The target is a type II toxin-antitoxin system RelE/ParE family toxin from Trichonephila.

Target sequence: MYTIVYAKTARDIFSNLCGRQKDHLELTKEKLVEDPYRHSKPLKGKDHKGVRSARFGRHRILLRVDQEMSQVTIVGGDDRGRVYLH

Starting minibinder sequence: GKEEEQDRANDLLLQAMRANNRKLMRVVRNVKSMSPEEALRRLRGLLAELEQAFKKYGPKADDLRRAFFEAQRRKILDAIARVKAAA

Folding the sequences together gives this model.
């Protein structure tokens, strides 16, 4: 069972979602809490080591998993097709 | 320097929190096979250990590790509440 934490730089990335989009985000976060490896995919590229991606609609959540902490860190995302990392 | 000091605090706090989480998972996994009193004793001990680690390393750690601490603290408090509700 995992918990979700937002990196400081990612804290507000989804603040402009409407109610339906917020509901989809929360459902996706529930899946990540249950099993982040099953519900995300590795992001390719040498500058994205350890970063995984999960989709909800046309948006993406970028995340890292700390298995020993049972913790998912949201490190970025995109509500317009952009991808943030750092 | 201050960056080295923060890196050291980050590492030590994270190490302590990972150990804390391993112990928490063992208590949660075995909670039905122990008395509520024993479960609460163990969970409260884990909370105290976590808070002591944060007192020692947290002020010099970065915001992300402090957020990890708050999430871990909430996990333990939720576990305590569940044991109390089931007792």
């Amino acid at each position: 069972m995992y918990t979700i934490v937002y990196a400081k730089t990612a804290r507000d990335i989804f603040s402009n979602l409407c109610g339906r989009q917020k509901d989809h985000l929360e459902l996706t976060k529930e899946k990540l809490v249950e099993d982040p490896y099953r519900h995300s995919k590795p992001l390719k590229g040498k500058d994205h080591k350890g970063v995984r991606s999960a989709r909800f609609g046309r948006h993406r959540i970028l995340l890292r998993v700390d298995q020993e902490m049972s913790q998912v860190t949201i490190v970025g995302g995109d509500d317009r097709g952009r991808v943030y990392l750092h | 320097g201050k960056e080295e000091e923060q890196d050291r605090a980050n590492d030590l706090l994270l190490q302590a929190m990972r150990a804390n989480n391993r112990k928490l998972m063992r208590v949660v996994r075995n909670v039905k096979s122990m008395s509520p009193e024993e479960a609460l004793r163990r969970l409260r001990g884990l909370l105290a250990e976590l808070e002591q680690a944060f007192k020692k390393y947290g002020p010099k750690a970065d915001d992300l590790r402090r957020a990890f601490f708050e999430a871990q603290r909430r996990k333990i408090l939720d576990a305590i509440a569940r044991v109390k509700a089931a007792a």

All structures and effects described here come from computational prediction, and no binding was measured.

## Variant 1: L64T

Is L64T predicted to improve on the template, meaning the best binder so far?

Result: No, it is a step backward. L64, in the binder's third helix, only grazes target V5, A7 and T73, and the smaller threonine finds no lasting contact. Binder L14 also loses touch with target M69, and binder K75 with target T3. The starting design remains the template.

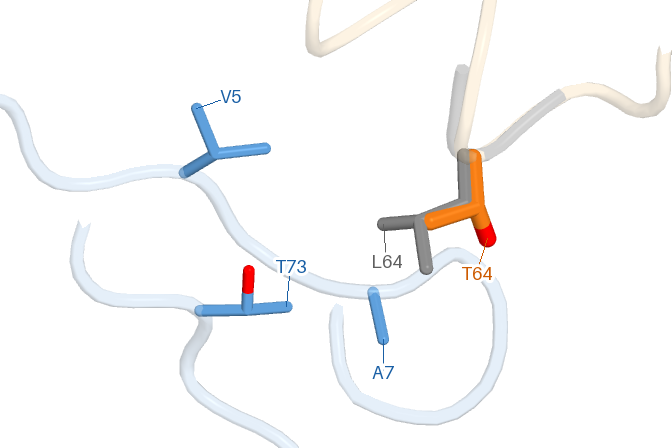
L64T is shown near target V5, A7 and T73, with the old side chain in gray, the new one in orange and target residues in blue. Each close-up shows one of several predicted models, with close polar atoms joined by dashes; the text follows the consensus of the predictions, so the two can differ.

## Variant 2: R18F + D63E

What happens to predicted binding with R18F + D63E?

Result: It gets much weaker, and the binder cannot be placed reliably. In the template, first-helix R18 forms a salt bridge with target D66 and rests against target E68 and M69, while third-helix D63 pairs with target K8. Glutamate keeps its position's negative charge, but phenylalanine cannot form a salt bridge. That makes R18F the likelier culprit, though neither substitution is tested alone.

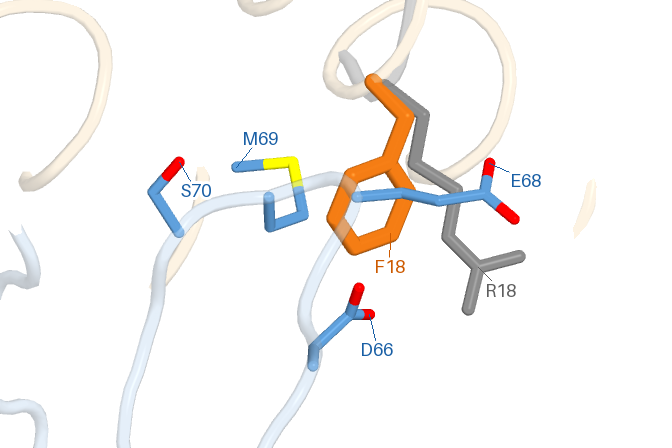
R18F is shown near target D66, E68, M69 and S70, with the variant laid onto the template's pose.

## Variant 3: L14H + M25N

Could L14H + M25N cost the binder some of its predicted grip?

Result: Yes, the grip loosens sharply, leaving no dependable binding arrangement. Both positions are in the first helix, where L14 lies against target M69 and M25 brushes target S70. Making both more polar may remove useful hydrophobic cover or disturb the helix's packing.

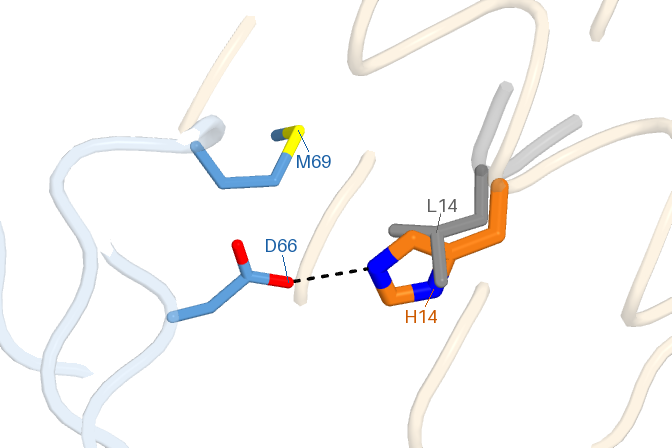
L14H is shown beside target D66 and M69.

## Variant 4: A71Q

What does A71Q do to the binder's predicted affinity?

Result: It lowers it. Third-helix A71 sits just within reach of target T3, V5 and Q71. Glutamine presses against V5, while binder A67 gains contact with V5 and binder F68 with target M69. These gains do not explain the decline, though a long polar side chain may fit poorly so close to the target's strands.

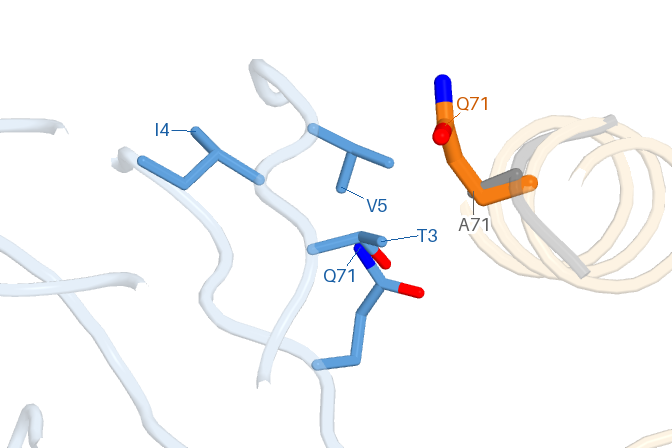
A71Q is shown with target T3, I4, V5 and Q71.

## Variant 5: D63W + F68Q

Is binding predicted to be tighter or looser after D63W + F68Q?

Result: Tighter. Position 63 gives up its salt bridge with target K8, but tryptophan spreads across target Y6, A7, K8 and R11. Its broad ring plausibly suits the long hydrocarbon stems of lysine and arginine. Further along the third helix, F68 lay against target V5 and Q71, whereas glutamine keeps the Q71 contact and adds a backbone hydrogen bond with it. Binder L14 loses contact with target M69. The two substitutions share the credit and both enter the template.

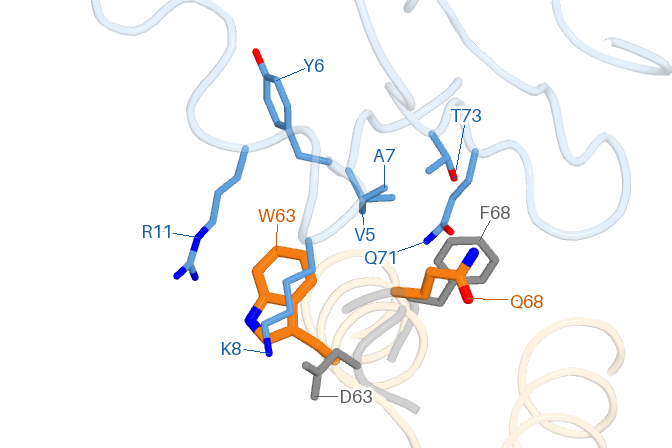
D63W and F68Q are shown among target V5, Y6, A7, K8, R11, Q71 and T73.

## Variant 6: A71T

Does the prediction put A71T ahead of the template?

Result: No, it falls behind. Threonine settles against target T3, where alanine only skimmed T3, V5 and Q71. As with glutamine, closer contact brings no benefit, which suggests that this position has little room for anything beyond alanine.

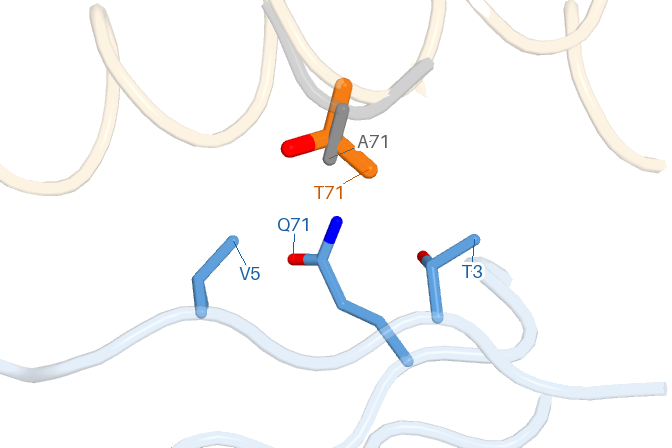
A71T is shown next to target T3, V5 and Q71.

## Variant 7: M25R + K75G

How does predicted binding respond to M25R + K75G?

Result: It weakens greatly. Arginine turns position 25's faint contact with target S70 into a hydrogen bond. However, third-helix K75 touched target T3 and hydrogen-bonded to the backbone of target M69 and S70, and glycine replaces none of this. Binder N21 also loses its bond to the M69 backbone, although binder L14 and Q68 gain contact with M69. Glycine may both vacate a useful site and destabilize the helix, but its effect cannot be separated from the arginine's.

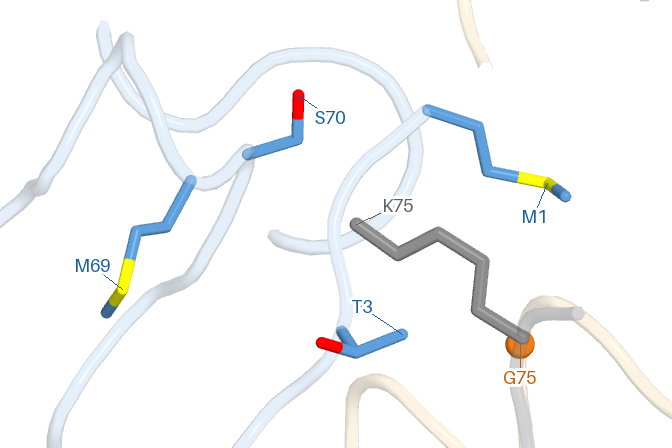
K75G is shown near target M1, T3, M69 and S70.

## Variant 8: L64T

Might L64T weaken the current template's predicted hold on the target?

Result: No, the hold tightens. Leucine only skirted target V5, Y6, A7 and T73, whereas threonine nestles against A7 and hydrogen-bonds to the backbone of target K8. Binder Q68 also gains a hydrogen bond to T73. The same substitution hurt the starting design, so the new neighbors W63 and Q68 probably position the helix where a short hydroxyl-bearing side chain can reach the backbone. T64 joins the template.

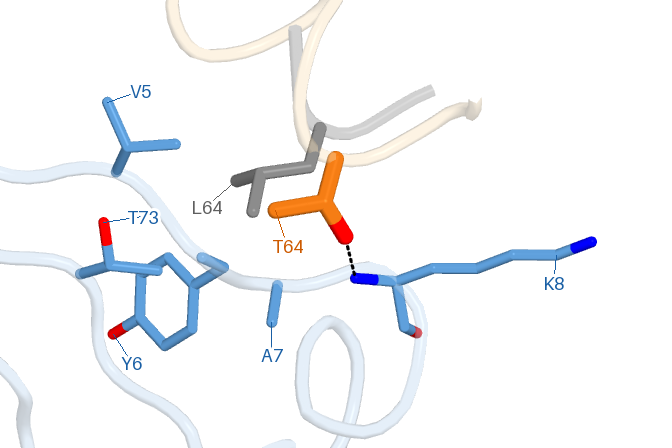
L64T is shown with target V5, Y6, A7, K8 and T73.

## Variant 9: L46I + K75N

What effect does L46I + K75N have on predicted affinity?

Result: It raises it. Position 46, in the second helix, has no sustained target contact as either leucine or isoleucine. At position 75, lysine's hydrogen bonds to the backbone of target M69 and S70 give way to one from asparagine to target T3, and binder Q68 comes to rest against target V5. A short amide seems well matched to T3, though an internal effect of I46 cannot be excluded. Both substitutions are carried forward.

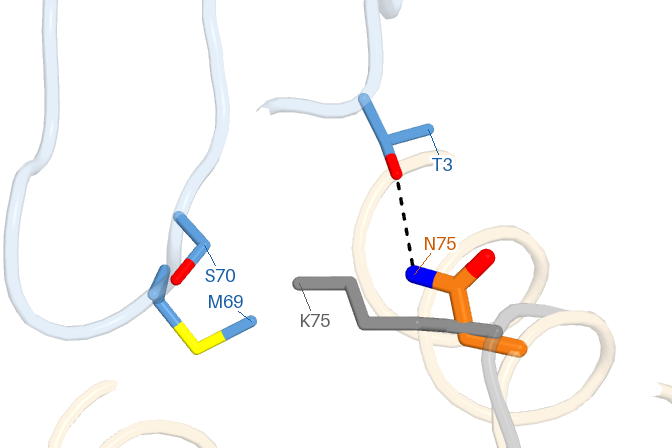
K75N is shown beside target T3, M69 and S70.

## Variant 10: Q15R

Is the modelled binding tighter or looser after Q15R?

Result: Far looser, with no trustworthy placement of the binder. First-helix Q15 has no regular contact with the target, so the contacts do not explain this loss.

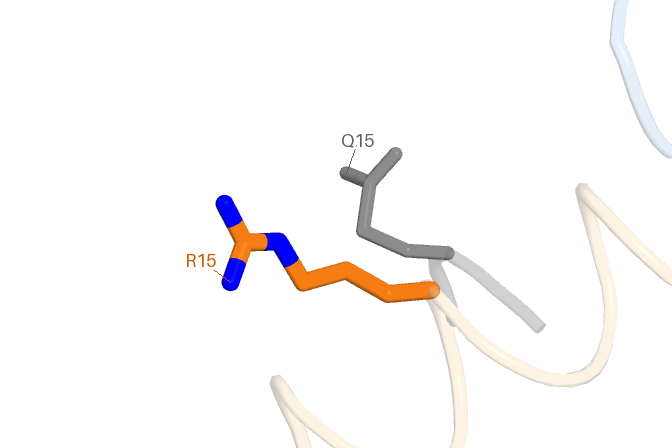
Q15R is shown with no target residue close enough to be drawn.

## Variant 11: R18Y + N21R

Is R18Y + N21R expected to be an improvement on the template?

Result: No, it is a large step backward, and the binder's position becomes uncertain. Tyrosine cannot reproduce R18's salt bridge with target D66. One helical turn away, N21 lies against target M69 and hydrogen-bonds to target S70 and the backbone of E68 and M69. Arginine is probably too long for this close-range network, and either change could account for the loss.

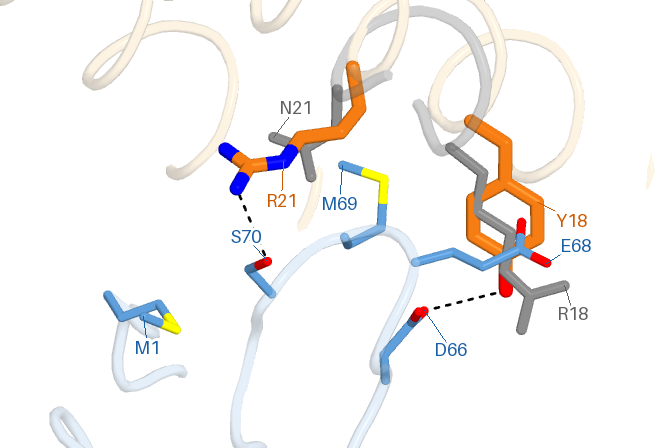
R18Y and N21R are shown near target M1, D66, E68, M69 and S70.

## Variant 12: R18Y + Q72P

What happens to computed binding if we go with R18Y + Q72P?

Result: It gets much weaker, and no convincing complex emerges. Tyrosine again removes the charge facing target D66. Q72 normally leans on target M69 from the third helix, and proline, which lacks a backbone NH, tends to break helices. The pair may therefore disturb both helices that flank M69.

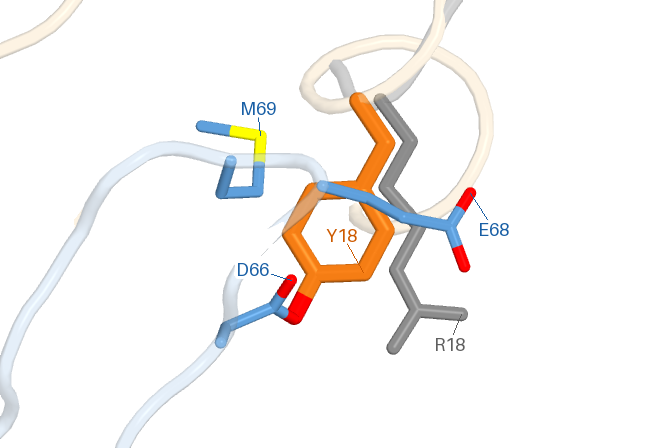
R18Y is shown near target D66, E68 and M69, with the variant laid onto the template's pose.

## Variant 13: K56R

Could K56R loosen the binder's predicted grip?

Result: No, the grip stays about as before. This second-helix position makes no persistent target contact with either side chain, and the positive charge is preserved. The template keeps K56.

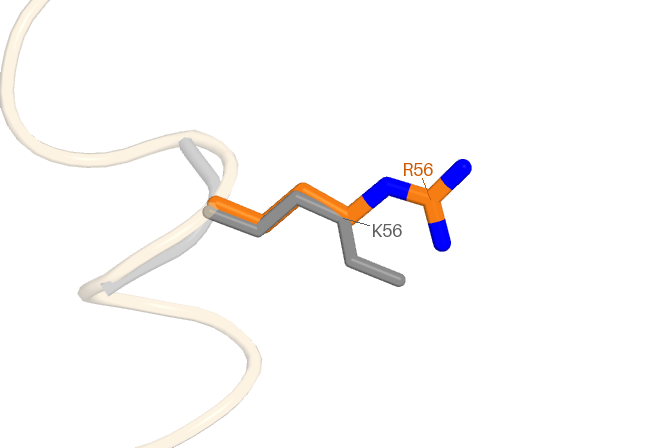
K56R is shown with no target residue near enough to appear.

## Variant 14: W63D + T64V

What does W63D + T64V do to expected affinity?

Result: It lowers it greatly. Aspartate touches target K8 and hydrogen-bonds to the backbone of K8 and T9, but gives up tryptophan's coverage of target A7 and R11. Valine resembles threonine in shape but has no hydroxyl, so position 64's bond to the K8 backbone disappears, leaving only glancing contact with target A7 and T73. Binder Q68 also loses target V5 and its hydrogen bond to T73. These third-helix positions appear to support one another.

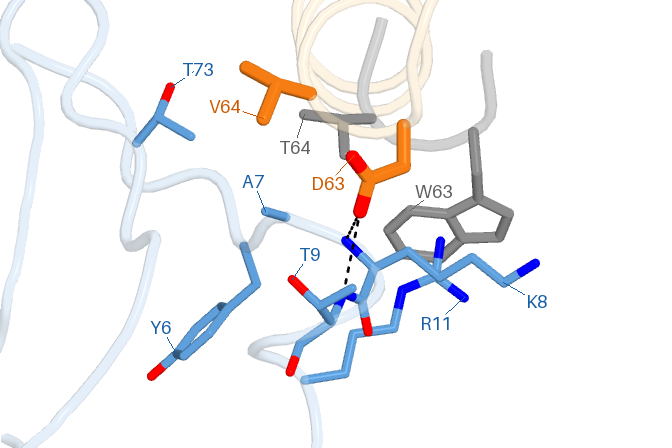
W63D and T64V are shown among target Y6, A7, K8, T9, R11 and T73.

## Variant 15: Q68V + A71F

Tighter or looser predicted binding after Q68V + A71F?

Result: Much looser, and the binder has no credible docked position. Q68 contacts target V5 and Q71 and hydrogen-bonds with Q71 and T73, while valine is shorter and has no polar group on its side chain. Phenylalanine adds a large ring where glutamine and threonine already fared worse than alanine. Lost bonding and crowding could both contribute.

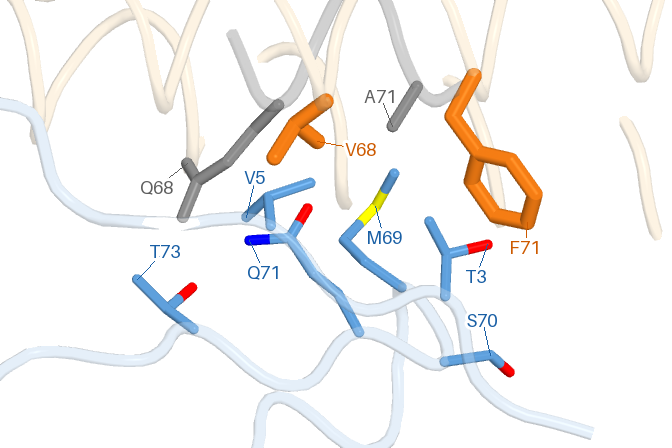
Q68V and A71F are shown with target T3, V5, M69, S70, Q71 and T73.

## Variant 16: R18V + N21H

Is R18V + N21H predicted to outperform the template?

Result: No, it falls far behind, with no well-defined complex. Valine has neither the reach nor the charge to pair with target D66. Histidine can form hydrogen bonds, but its ring may not match asparagine's geometry against target E68, M69 and S70. Their separate effects are unknown.

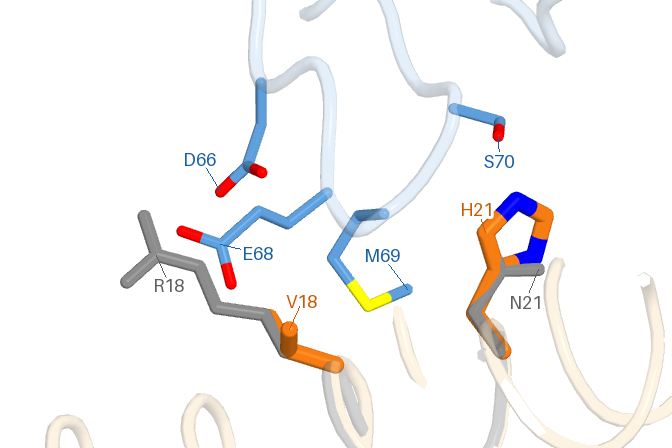
R18V and N21H are shown near target D66, E68, M69 and S70, with the variant laid onto the template's pose.

## Variant 17: L14M + R18K

What becomes of predicted binding with L14M + R18K?

Result: It weakens sharply, and the binder's placement is again unreliable. L14 makes only marginal contact with target D66 and M69, and methionine keeps it hydrophobic. Lysine keeps position 18's charge but lacks arginine's longer reach and flat guanidinium group. Charge alone may not be enough opposite D66, although L14M could share the blame.

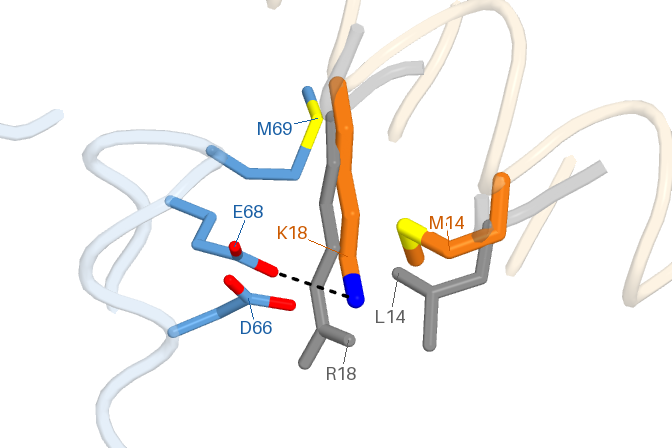
L14M and R18K are shown beside target D66, E68 and M69.

## What the predictions favor

The best design overall is variant 9, which carries L46I + D63W + L64T + F68Q + K75N. It is predicted to bind far better than the starting design, with a confidently modelled interface.

Final sequence: GKEEEQDRANDLLLQAMRANNRKLMRVVRNVKSMSPEEALRRLRGILAELEQAFKKYGPKADWTRRAQFEAQRRNILDAIARVKAAA

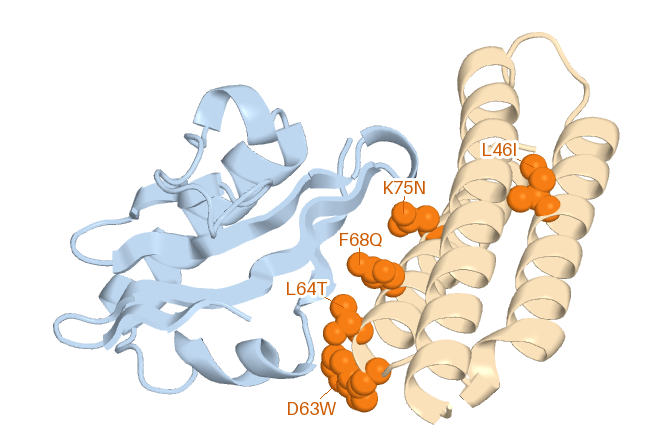
The final complex is shown with the target in pale blue, the binder in pale orange and the side chains that differ from the start as orange spheres.

The predictions favor a binder that grips two neighboring patches. Around target M69, binder M17, R18, N21 and Q72 enclose the methionine, while R18 and R22 form salt bridges with target D66 and E68, respectively. N21 adds a compact amide that bonds to the local backbone and target S70. Keeping R18 and N21 is the safer choice, since every variant replacing either fares far worse, though each also carries a second substitution.

Along the target's strands and the adjoining loop and helix, the binder's third helix does best with a broad aromatic at 63 over target A7, K8 and R11, followed by polar side chains of matching reach. These are threonine at 64 for the target's K8 backbone, glutamine at 68 for its V5, Q71 and T73, and asparagine at 75 for its T3. Threonine at 64 helps only once W63 and Q68 are present.

The predictions argue against enlarging binder A71 and against Q15R, even though Q15 has no steady contact with the target. With less certainty, they also discourage replacing L14 or M25, or putting proline or glycine into the third helix.